A tyrosine flanked by lysines marks the binding site on this target, a LAGLIDADG homing endonuclease domain-containing protein from Clostridium. The site is mostly helical, with a short loop at one edge, and the binder is a 118-residue nanobody. All structures and outcomes here are computed, so each verdict reflects a predicted interface and no affinity has been measured.

Target sequence: MREEDKAYIAGIIDGEGSIMLERIHKNQHPSPVVSVTSTTPELLKYLKTTLGSGTITKKTNYNKEKHKDCYTFVICYDSAINLLKDTYPYLIIKTKKLRAKMIIEEYKALTPRNGRYSEELLERKYEFYEKFRKIK

Starting nanobody, numbered sequentially along the chain: QVQLVQSGGGLVQAGGSLRLSCAASVRTFSKYDMGWYRQAPGKQRELVADIDRFGIAAYADSGKGRFTISRDNAKNTVYLQMNRLKPEDTAVYYCHAFRVKNLGNSAWGQGTQVTVSS

This is the structural model for those sequences.
Amino acid sequence: MREEDKAYIAGIIDGEGSIMLERIHKNQHPSPVVSVTSTTPELLKYLKTTLGSGTITKKTNYNKEKHKDCYTFVICYDSAINLLKDTYPYLIIKTKKLRAKMIIEEYKALTPRNGRYSEELLERKYEFYEKFRKIK
Amino acid sequence: QVQLVQSGGGLVQAGGSLRLSCAASVRTFSKYDMGWYRQAPGKQRELVADIDRFGIAAYADSGKGRFTISRDNAKNTVYLQMNRLKPEDTAVYYCHAFRVKNLGNSAWGQGTQVTVSS
Repeated sequence: MREEDKAYIAGIIDGEGSIMLERIHKNQHPSPVVSVTSTTPELLKYLKTTLGSGTITKKTNYNKEKHKDCYTFVICYDSAINLLKDTYPYLIIKTKKLRAKMIIEEYKALTPRNGRYSEELLERKYEFYEKFRKIK
Repeated sequence: QVQLVQSGGGLVQAGGSLRLSCAASVRTFSKYDMGWYRQAPGKQRELVADIDRFGIAAYADSGKGRFTISRDNAKNTVYLQMNRLKPEDTAVYYCHAFRVKNLGNSAWGQGTQVTVSS
């Protein structure tokens, strides 16, 4: 991904994006998610094409006289972490930078590939989630 | 590899002030986001203040309004000014440097004890 694309996507995340830890499936611990919501579907198509990953969903607005349809791009797991690494040098908004840094620095070390948690690791993961939730 | 050398700290009475310093051993200091963390006995390490490579600061609630983080890129140094210190500020304070790289995104200073007596 070109440096120009990294900087542009960081601007989109700063302006219209969210950096989250979410339960993507029930019975899973919350995982990294980056989402961008827009009434401009060509912006989200650019994200999907440029990143090579993610999904776009449409939310129909029942009151079309006042509101356009809304679209959401969502990228998760390792693809979300890679996006955050690429865009981090260009993020400006402190809450989003701090959330991105926590995910980049700590998430994989707290997330065993085999899904088996010791009591100590699970406690550290819960503390991580509480710290993350306080960044608003 | 970034090396961080801390100075400052010590014993101070409640209501007093201290200034912590952290000098970095890299030519690319201006590309790093810097921070101060603290750890009291029996507690987890927690963020105190963060200052990014653009000079934009963020503060944890515990020190907001009393603590000021700043950086001097010419001296490769980050500072934490701590005013109106309270006994609950007693902890080991750690300097932190962060930059996204393939390996070694983070570096930590050696730690500086701050003790606030009542």

That tyrosine is target Y88. In the starting model, nanobody D33, F98 and V100 lie against it, while nanobody D33, D50 and D52 pair with the nearby lysines. Each variant is made from, and compared with, the parent sequence, meaning the best design so far. Edits always refer to the nanobody.

F54V+F98Y+S106R ranks far lower than the parent sequence. In the parent, F54 of CDR2 rests on target I92. In CDR3, F98 lies among target Y88, K101, I104 and E105, and S106 donates a hydrogen bond to that glutamate. The variant has no reliable docked model, so its contacts are unknown, and even the plausible pairing of arginine with target E105 cannot be checked.

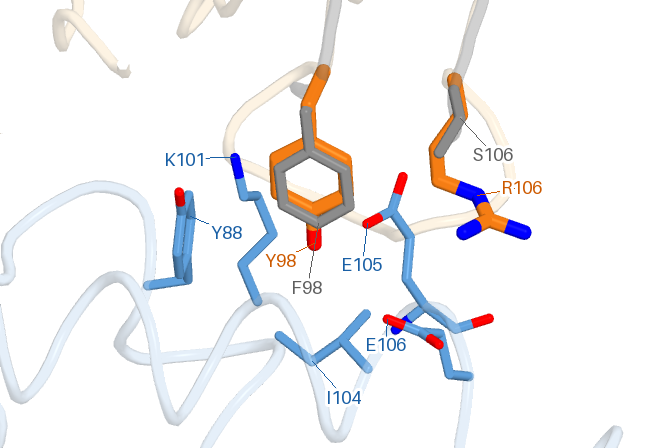
F98Y and S106R are overlaid on the parent's pose near target Y88, K101, I104 and E105, with old side chains gray, new ones orange and target residues blue. Throughout, dashed lines are the polar contacts of just the one model drawn; the discussion ignores those that don't recur across predictions.

I51L+F98Y+S106N comes out far behind in the prediction, again without a trustworthy pose. I51 in CDR2 only grazes target K94, so the other edits are likelier causes. Tyrosine adds a hydroxyl that may not fit where F98 sits, and asparagine may miss the serine's hydrogen bond.

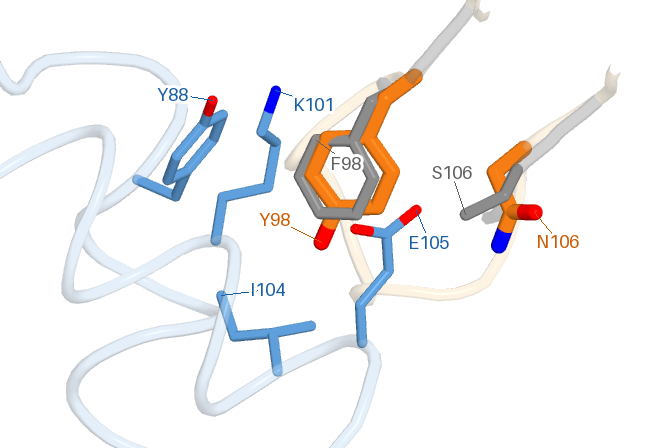
F98Y and S106N are placed on the parent's pose beside target Y88, K101, I104 and E105.

R53S+A57T, both in CDR2, ranks higher and becomes the parent sequence. R53 hydrogen-bonds to the backbone of target P89, whereas serine makes no lasting contact. Position 57 brushes target K94 before and after. Nanobody I56 loses its backbone hydrogen bond to that lysine, and nanobody S106 now also packs against target E105. These contacts do not readily explain the gain. Removing a positive charge near a lysine-rich surface may help, but neither edit is tested alone.

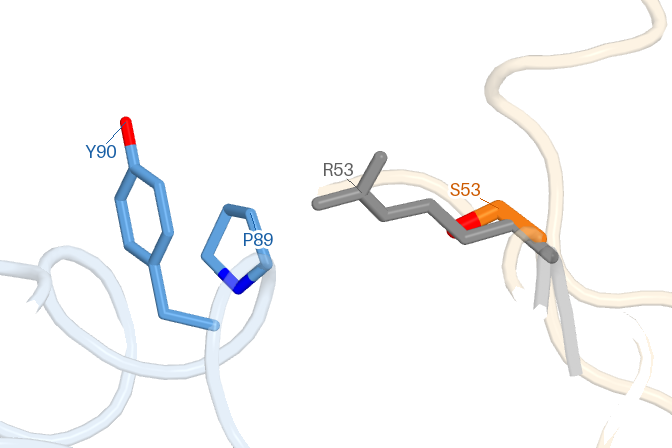
R53S is shown beside target P89 and Y90.

With K101S+N105E, the modelled interaction gets weaker, and the parent sequence stays. Position 101 of CDR3 has no stable contact as lysine or serine, and glutamate gives up the light touch of nanobody N105 on target I104. So small a loss hardly accounts for the result.

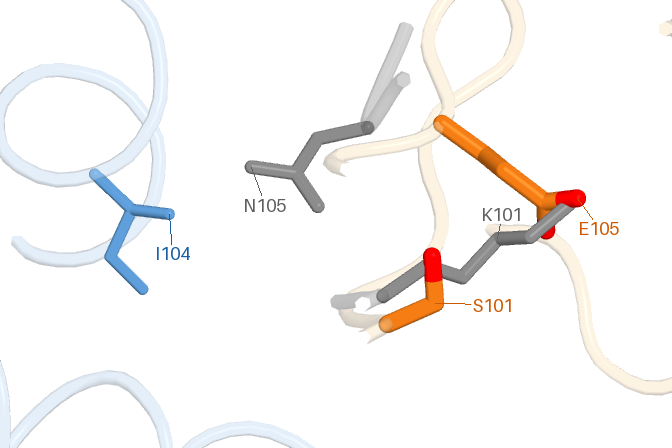
N105E and K101S are shown with target I104.

F54G+F98W+S106D is predicted to destabilize the complex greatly. No dependable pose remains to show what replaces the old contacts. Glycine removes the ring that covers target I92, tryptophan may be too bulky beside target Y88, and aspartate puts a negative charge where the serine bonds to target E105. Any of these could contribute.

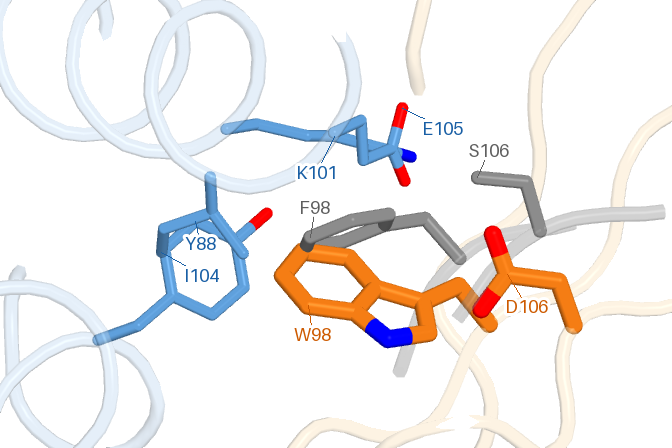
F98W and S106D appear with target Y88, K101, I104 and E105.

D33Y+I56V+F98L ranks much lower. D33 in CDR1 packs against and hydrogen-bonds to target Y88 while forming a salt bridge with target K97, which tyrosine cannot do. Valine shortens the side chain lying on target K94, and leucine replaces the flat ring at 98. The variant's placement is too uncertain to separate these effects.

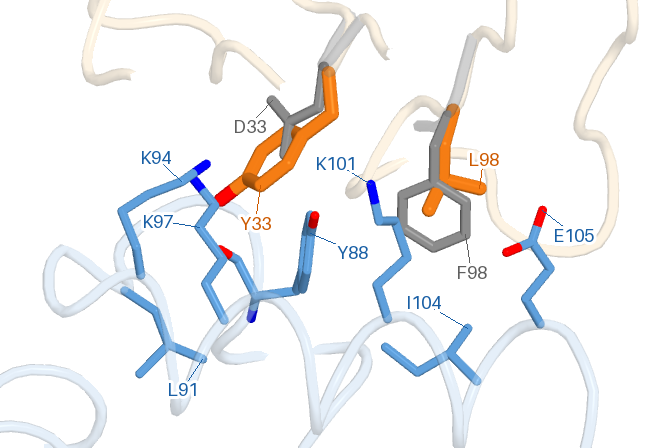
F98L and D33Y are overlaid on the parent's pose among target Y88, K97, K101 and their neighbours.

D33Q+F54M also falls far behind in the prediction, with no settled binding mode. Glutamine can still make hydrogen bonds, but it is longer than aspartate and has no charge to offer target K97. Methionine keeps a hydrophobic side chain available for target I92, so position 33 is the stronger suspect, though this is only an inference.

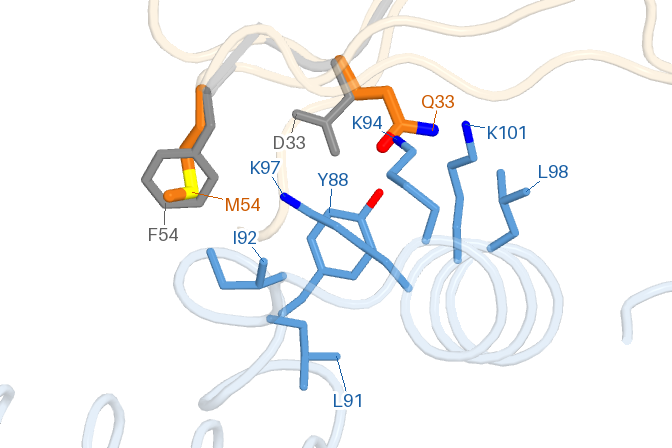
F54M and D33Q are set on the parent's pose near target Y88, I92 and K97.

For F98Q+S106D, the modelled interaction gets much weaker and the docking is unreliable. Glutamine brings a polar amide to the spot where phenylalanine meets target Y88 and I104, and aspartate would probably repel target E105. Positions 98 and 106 again change together, so their separate costs are unknown.

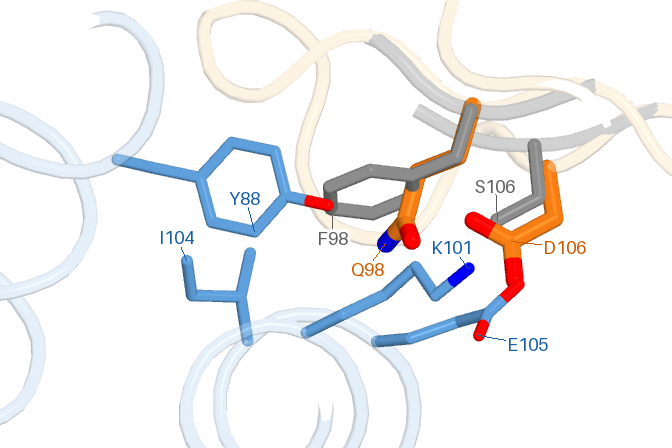
F98Q and S106D are laid onto the parent's pose by target Y88, K101, I104 and E105.

N102R+G104I+N105E ranks about level with the parent sequence, which is kept. Nanobody G104 has no steady contact, but isoleucine there reaches target K85 and I104. Nanobody V100 also gains packing on target I104, and framework Y37 gains a hydrogen bond to target K101. Neither R102 nor E105 of the nanobody holds a contact. The interface grows without a better ranking, so the other edits may offset the added packing.

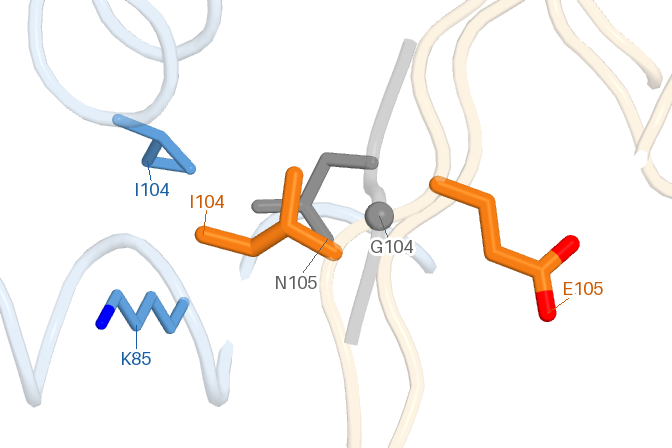
G104I and N105E are shown near target K85 and I104, with the parent laid onto the new pose.

F54I+I56T comes out behind in the prediction. Isoleucine at 54 only skims target I92, on which the phenylalanine packs. Threonine at 56 still lies against target K94, but offers less nonpolar surface to its hydrocarbon stem. Thinner packing along this edge of CDR2 is a plausible cause.

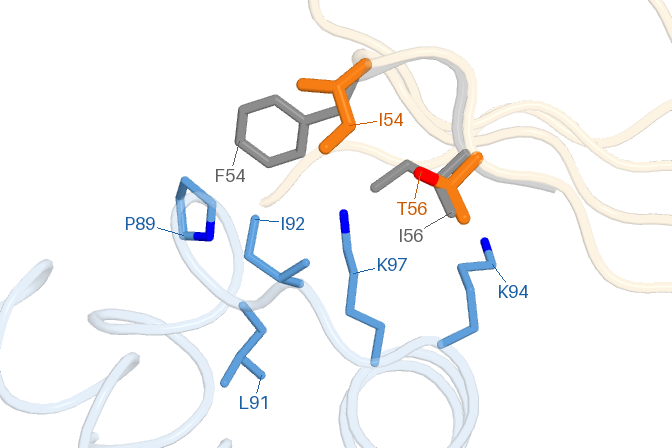
F54I and I56T are drawn with target I92, K94 and nearby residues.

D33R+D52Y+F54Y is predicted to destabilize the complex severely, and no credible pose emerges. In the parent, nanobody D52 forms salt bridges with target K94 and K97, and D33 shares the latter. Neutralizing one aspartate and reversing the charge of the other likely matters more than adding a hydroxyl at 54.

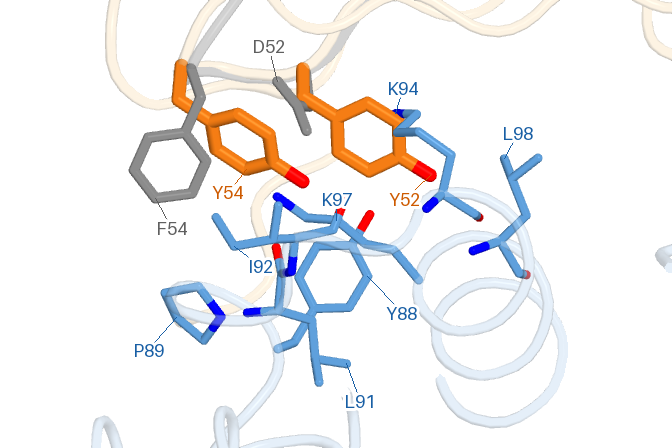
F54Y and D52Y are overlaid on the parent's pose around target I92, K94 and K97.

D50H+D52E ranks far lower, with the nanobody's position left uncertain. D50 in CDR2 bridges target K94 and K101 and packs against target L98. Histidine is larger and mostly neutral, so it is a poor substitute between lysines. Glutamate at 52 keeps the charge but extends it by a carbon, which may also disturb the pairing.

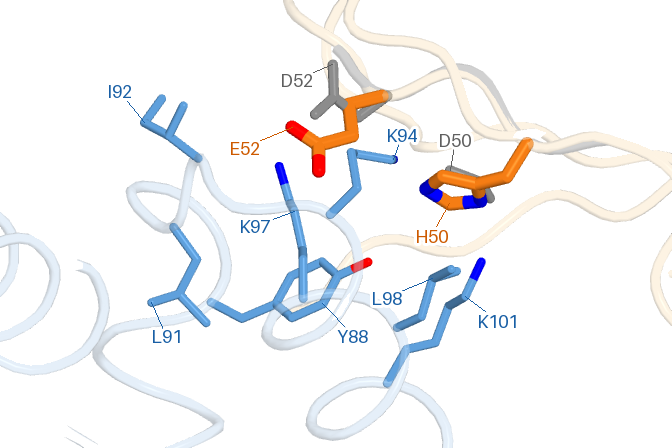
D50H and D52E are placed on the parent's pose among target K94, K97, L98 and K101.

Under T57E+D50E, the modelled interaction gets far weaker. Both new side chains are acidic, which might seem to suit the lysines, yet the variant finds no convincing pose. Since nanobody T57 scarcely meets target K94, the result suggests that the short reach of D50 matters as well as its charge. A cost from T57E cannot be excluded.

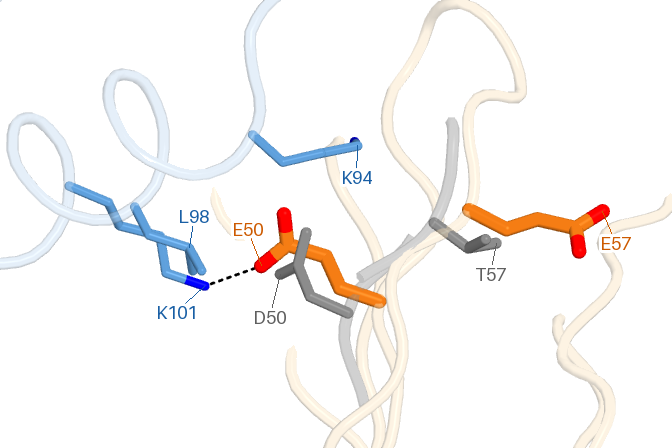
D50E and T57E are shown with target K94, L98 and K101.

D50I+I56L+F98Y comes out far behind in the prediction. Isoleucine at 50 could suit target L98 but cannot pair with target K94 or K101. Leucine reshapes the side chain resting on target K94, and tyrosine again adds a hydroxyl at 98. Without a reliable model of the complex, no single edit can be blamed.

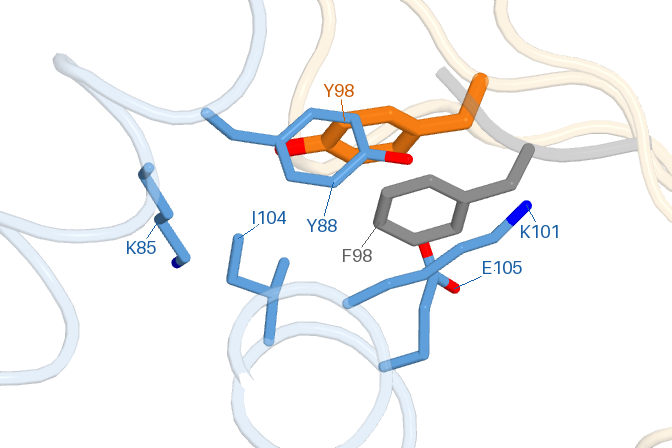
F98Y is shown among target K85, Y88, K101, I104 and E105.

K101S+G104I+N105E is predicted to stabilize the complex and becomes the parent sequence. The new isoleucine packs against target K85 and I104, nanobody V100 extends to target I104, and nanobody Y37 hydrogen-bonds to target K101. Nanobody S101 and E105 make no persistent contact. Because K101S+N105E ranks lower on the same parent, G104I makes the difference in this background, probably by covering a nonpolar patch that glycine cannot reach. The same contacts appear with N102R+G104I+N105E, which only draws level. Its extra positive charges at nanobody 101 and 102 may be unfavorable near the target's lysines.

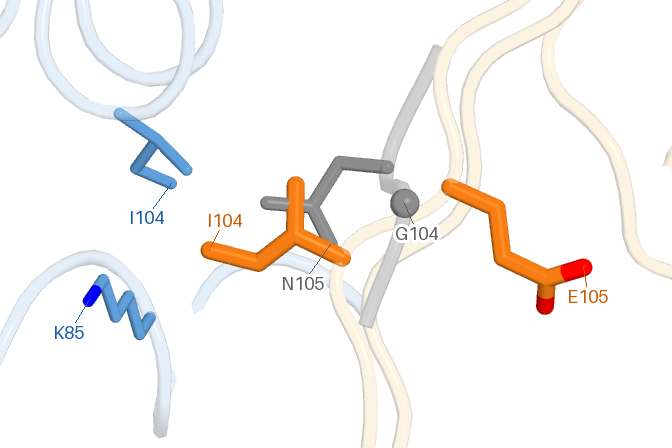
G104I and N105E appear beside target K85 and I104, with the previous parent laid onto the new pose.

D33F+S106R ranks far below the new parent sequence and cannot be docked with confidence. Phenylalanine might stack on target Y88, but it can supply neither the aspartate's hydrogen bond nor its salt bridge to target K97. Arginine complements the charge of target E105, yet may be too long for the space the serine occupies.

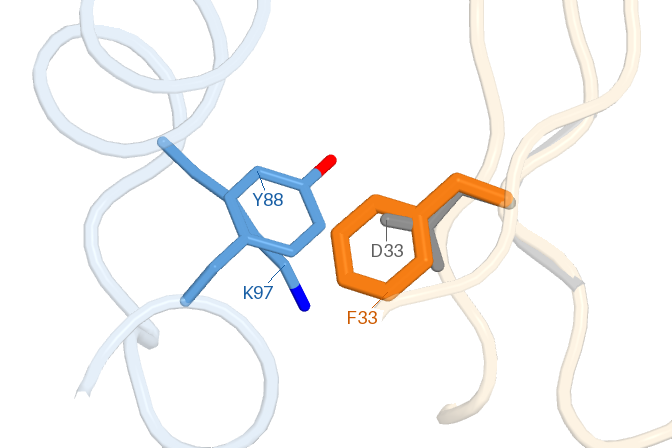
D33F is overlaid on the parent's pose next to target Y88 and K97.

With F54V+I56R, the modelled interaction gets weaker. Valine at 54 loses hold of target I92. Arginine at 56 packs there instead of on target K94, which brings its positive charge close to target K97, and framework Q44 loses contact with target K131. Lost packing and charge repulsion both fit the result. A pose survives here, hinting that F54V alone does not explain the much larger drop of F54V+F98Y+S106R.

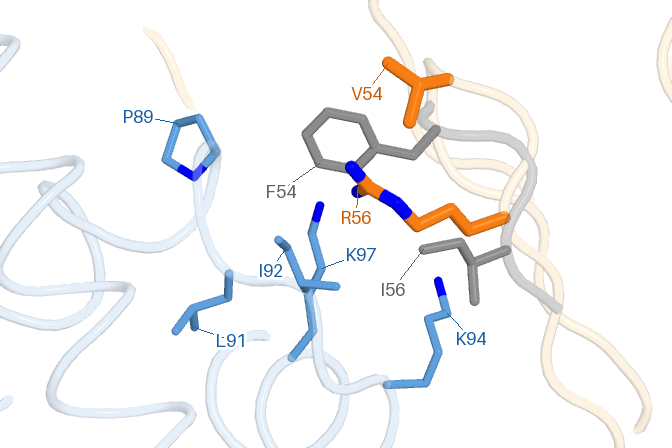
I56R and F54V are drawn with target I92, K94, K97 and their neighbours.

The best design overall carries R53S+A57T+K101S+G104I+N105E. It ranks far higher than the starting nanobody, and its interface is predicted with confidence.

Final sequence: QVQLVQSGGGLVQAGGSLRLSCAASVRTFSKYDMGWYRQAPGKQRELVADIDSFGITAYADSGKGRFTISRDNAKNTVYLQMNRLKPEDTAVYYCHAFRVSNLIESAWGQGTQVTVSS

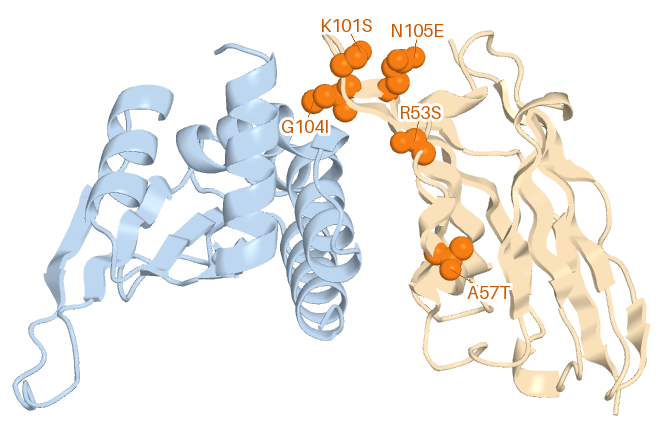
The whole final complex shows the target in pale blue, the nanobody in pale orange and the side chains that differ from the start as orange spheres.

Against this target, the predictions favor short acidic side chains facing the lysines: nanobody D33 at target Y88 and K97, D50 between target K94 and K101, and D52 between target K94 and K97. They also favor hydrophobic cover around those charges, with nanobody F98, V100 and I104 over target K85, Y88 and I104, nanobody F54 on target I92, and nanobody I56 on target K94. Small, polar S106 and H96 of the nanobody hydrogen-bond to target E105, while framework Y37, Q44 and L47 extend the interface.

Every variant that changes nanobody D33, D50, D52, F98 or S106 ranks far lower, although each carries several edits, so these positions are implicated jointly. The predictions argue against lengthening or neutralizing the aspartates, replacing the phenylalanine at 98, enlarging the serine at 106, thinning the packing at 54 and 56, or placing positive charge beside target K97. The gains come from peripheral CDR2 edits and from added hydrophobic packing in CDR3, with the central contacts left intact.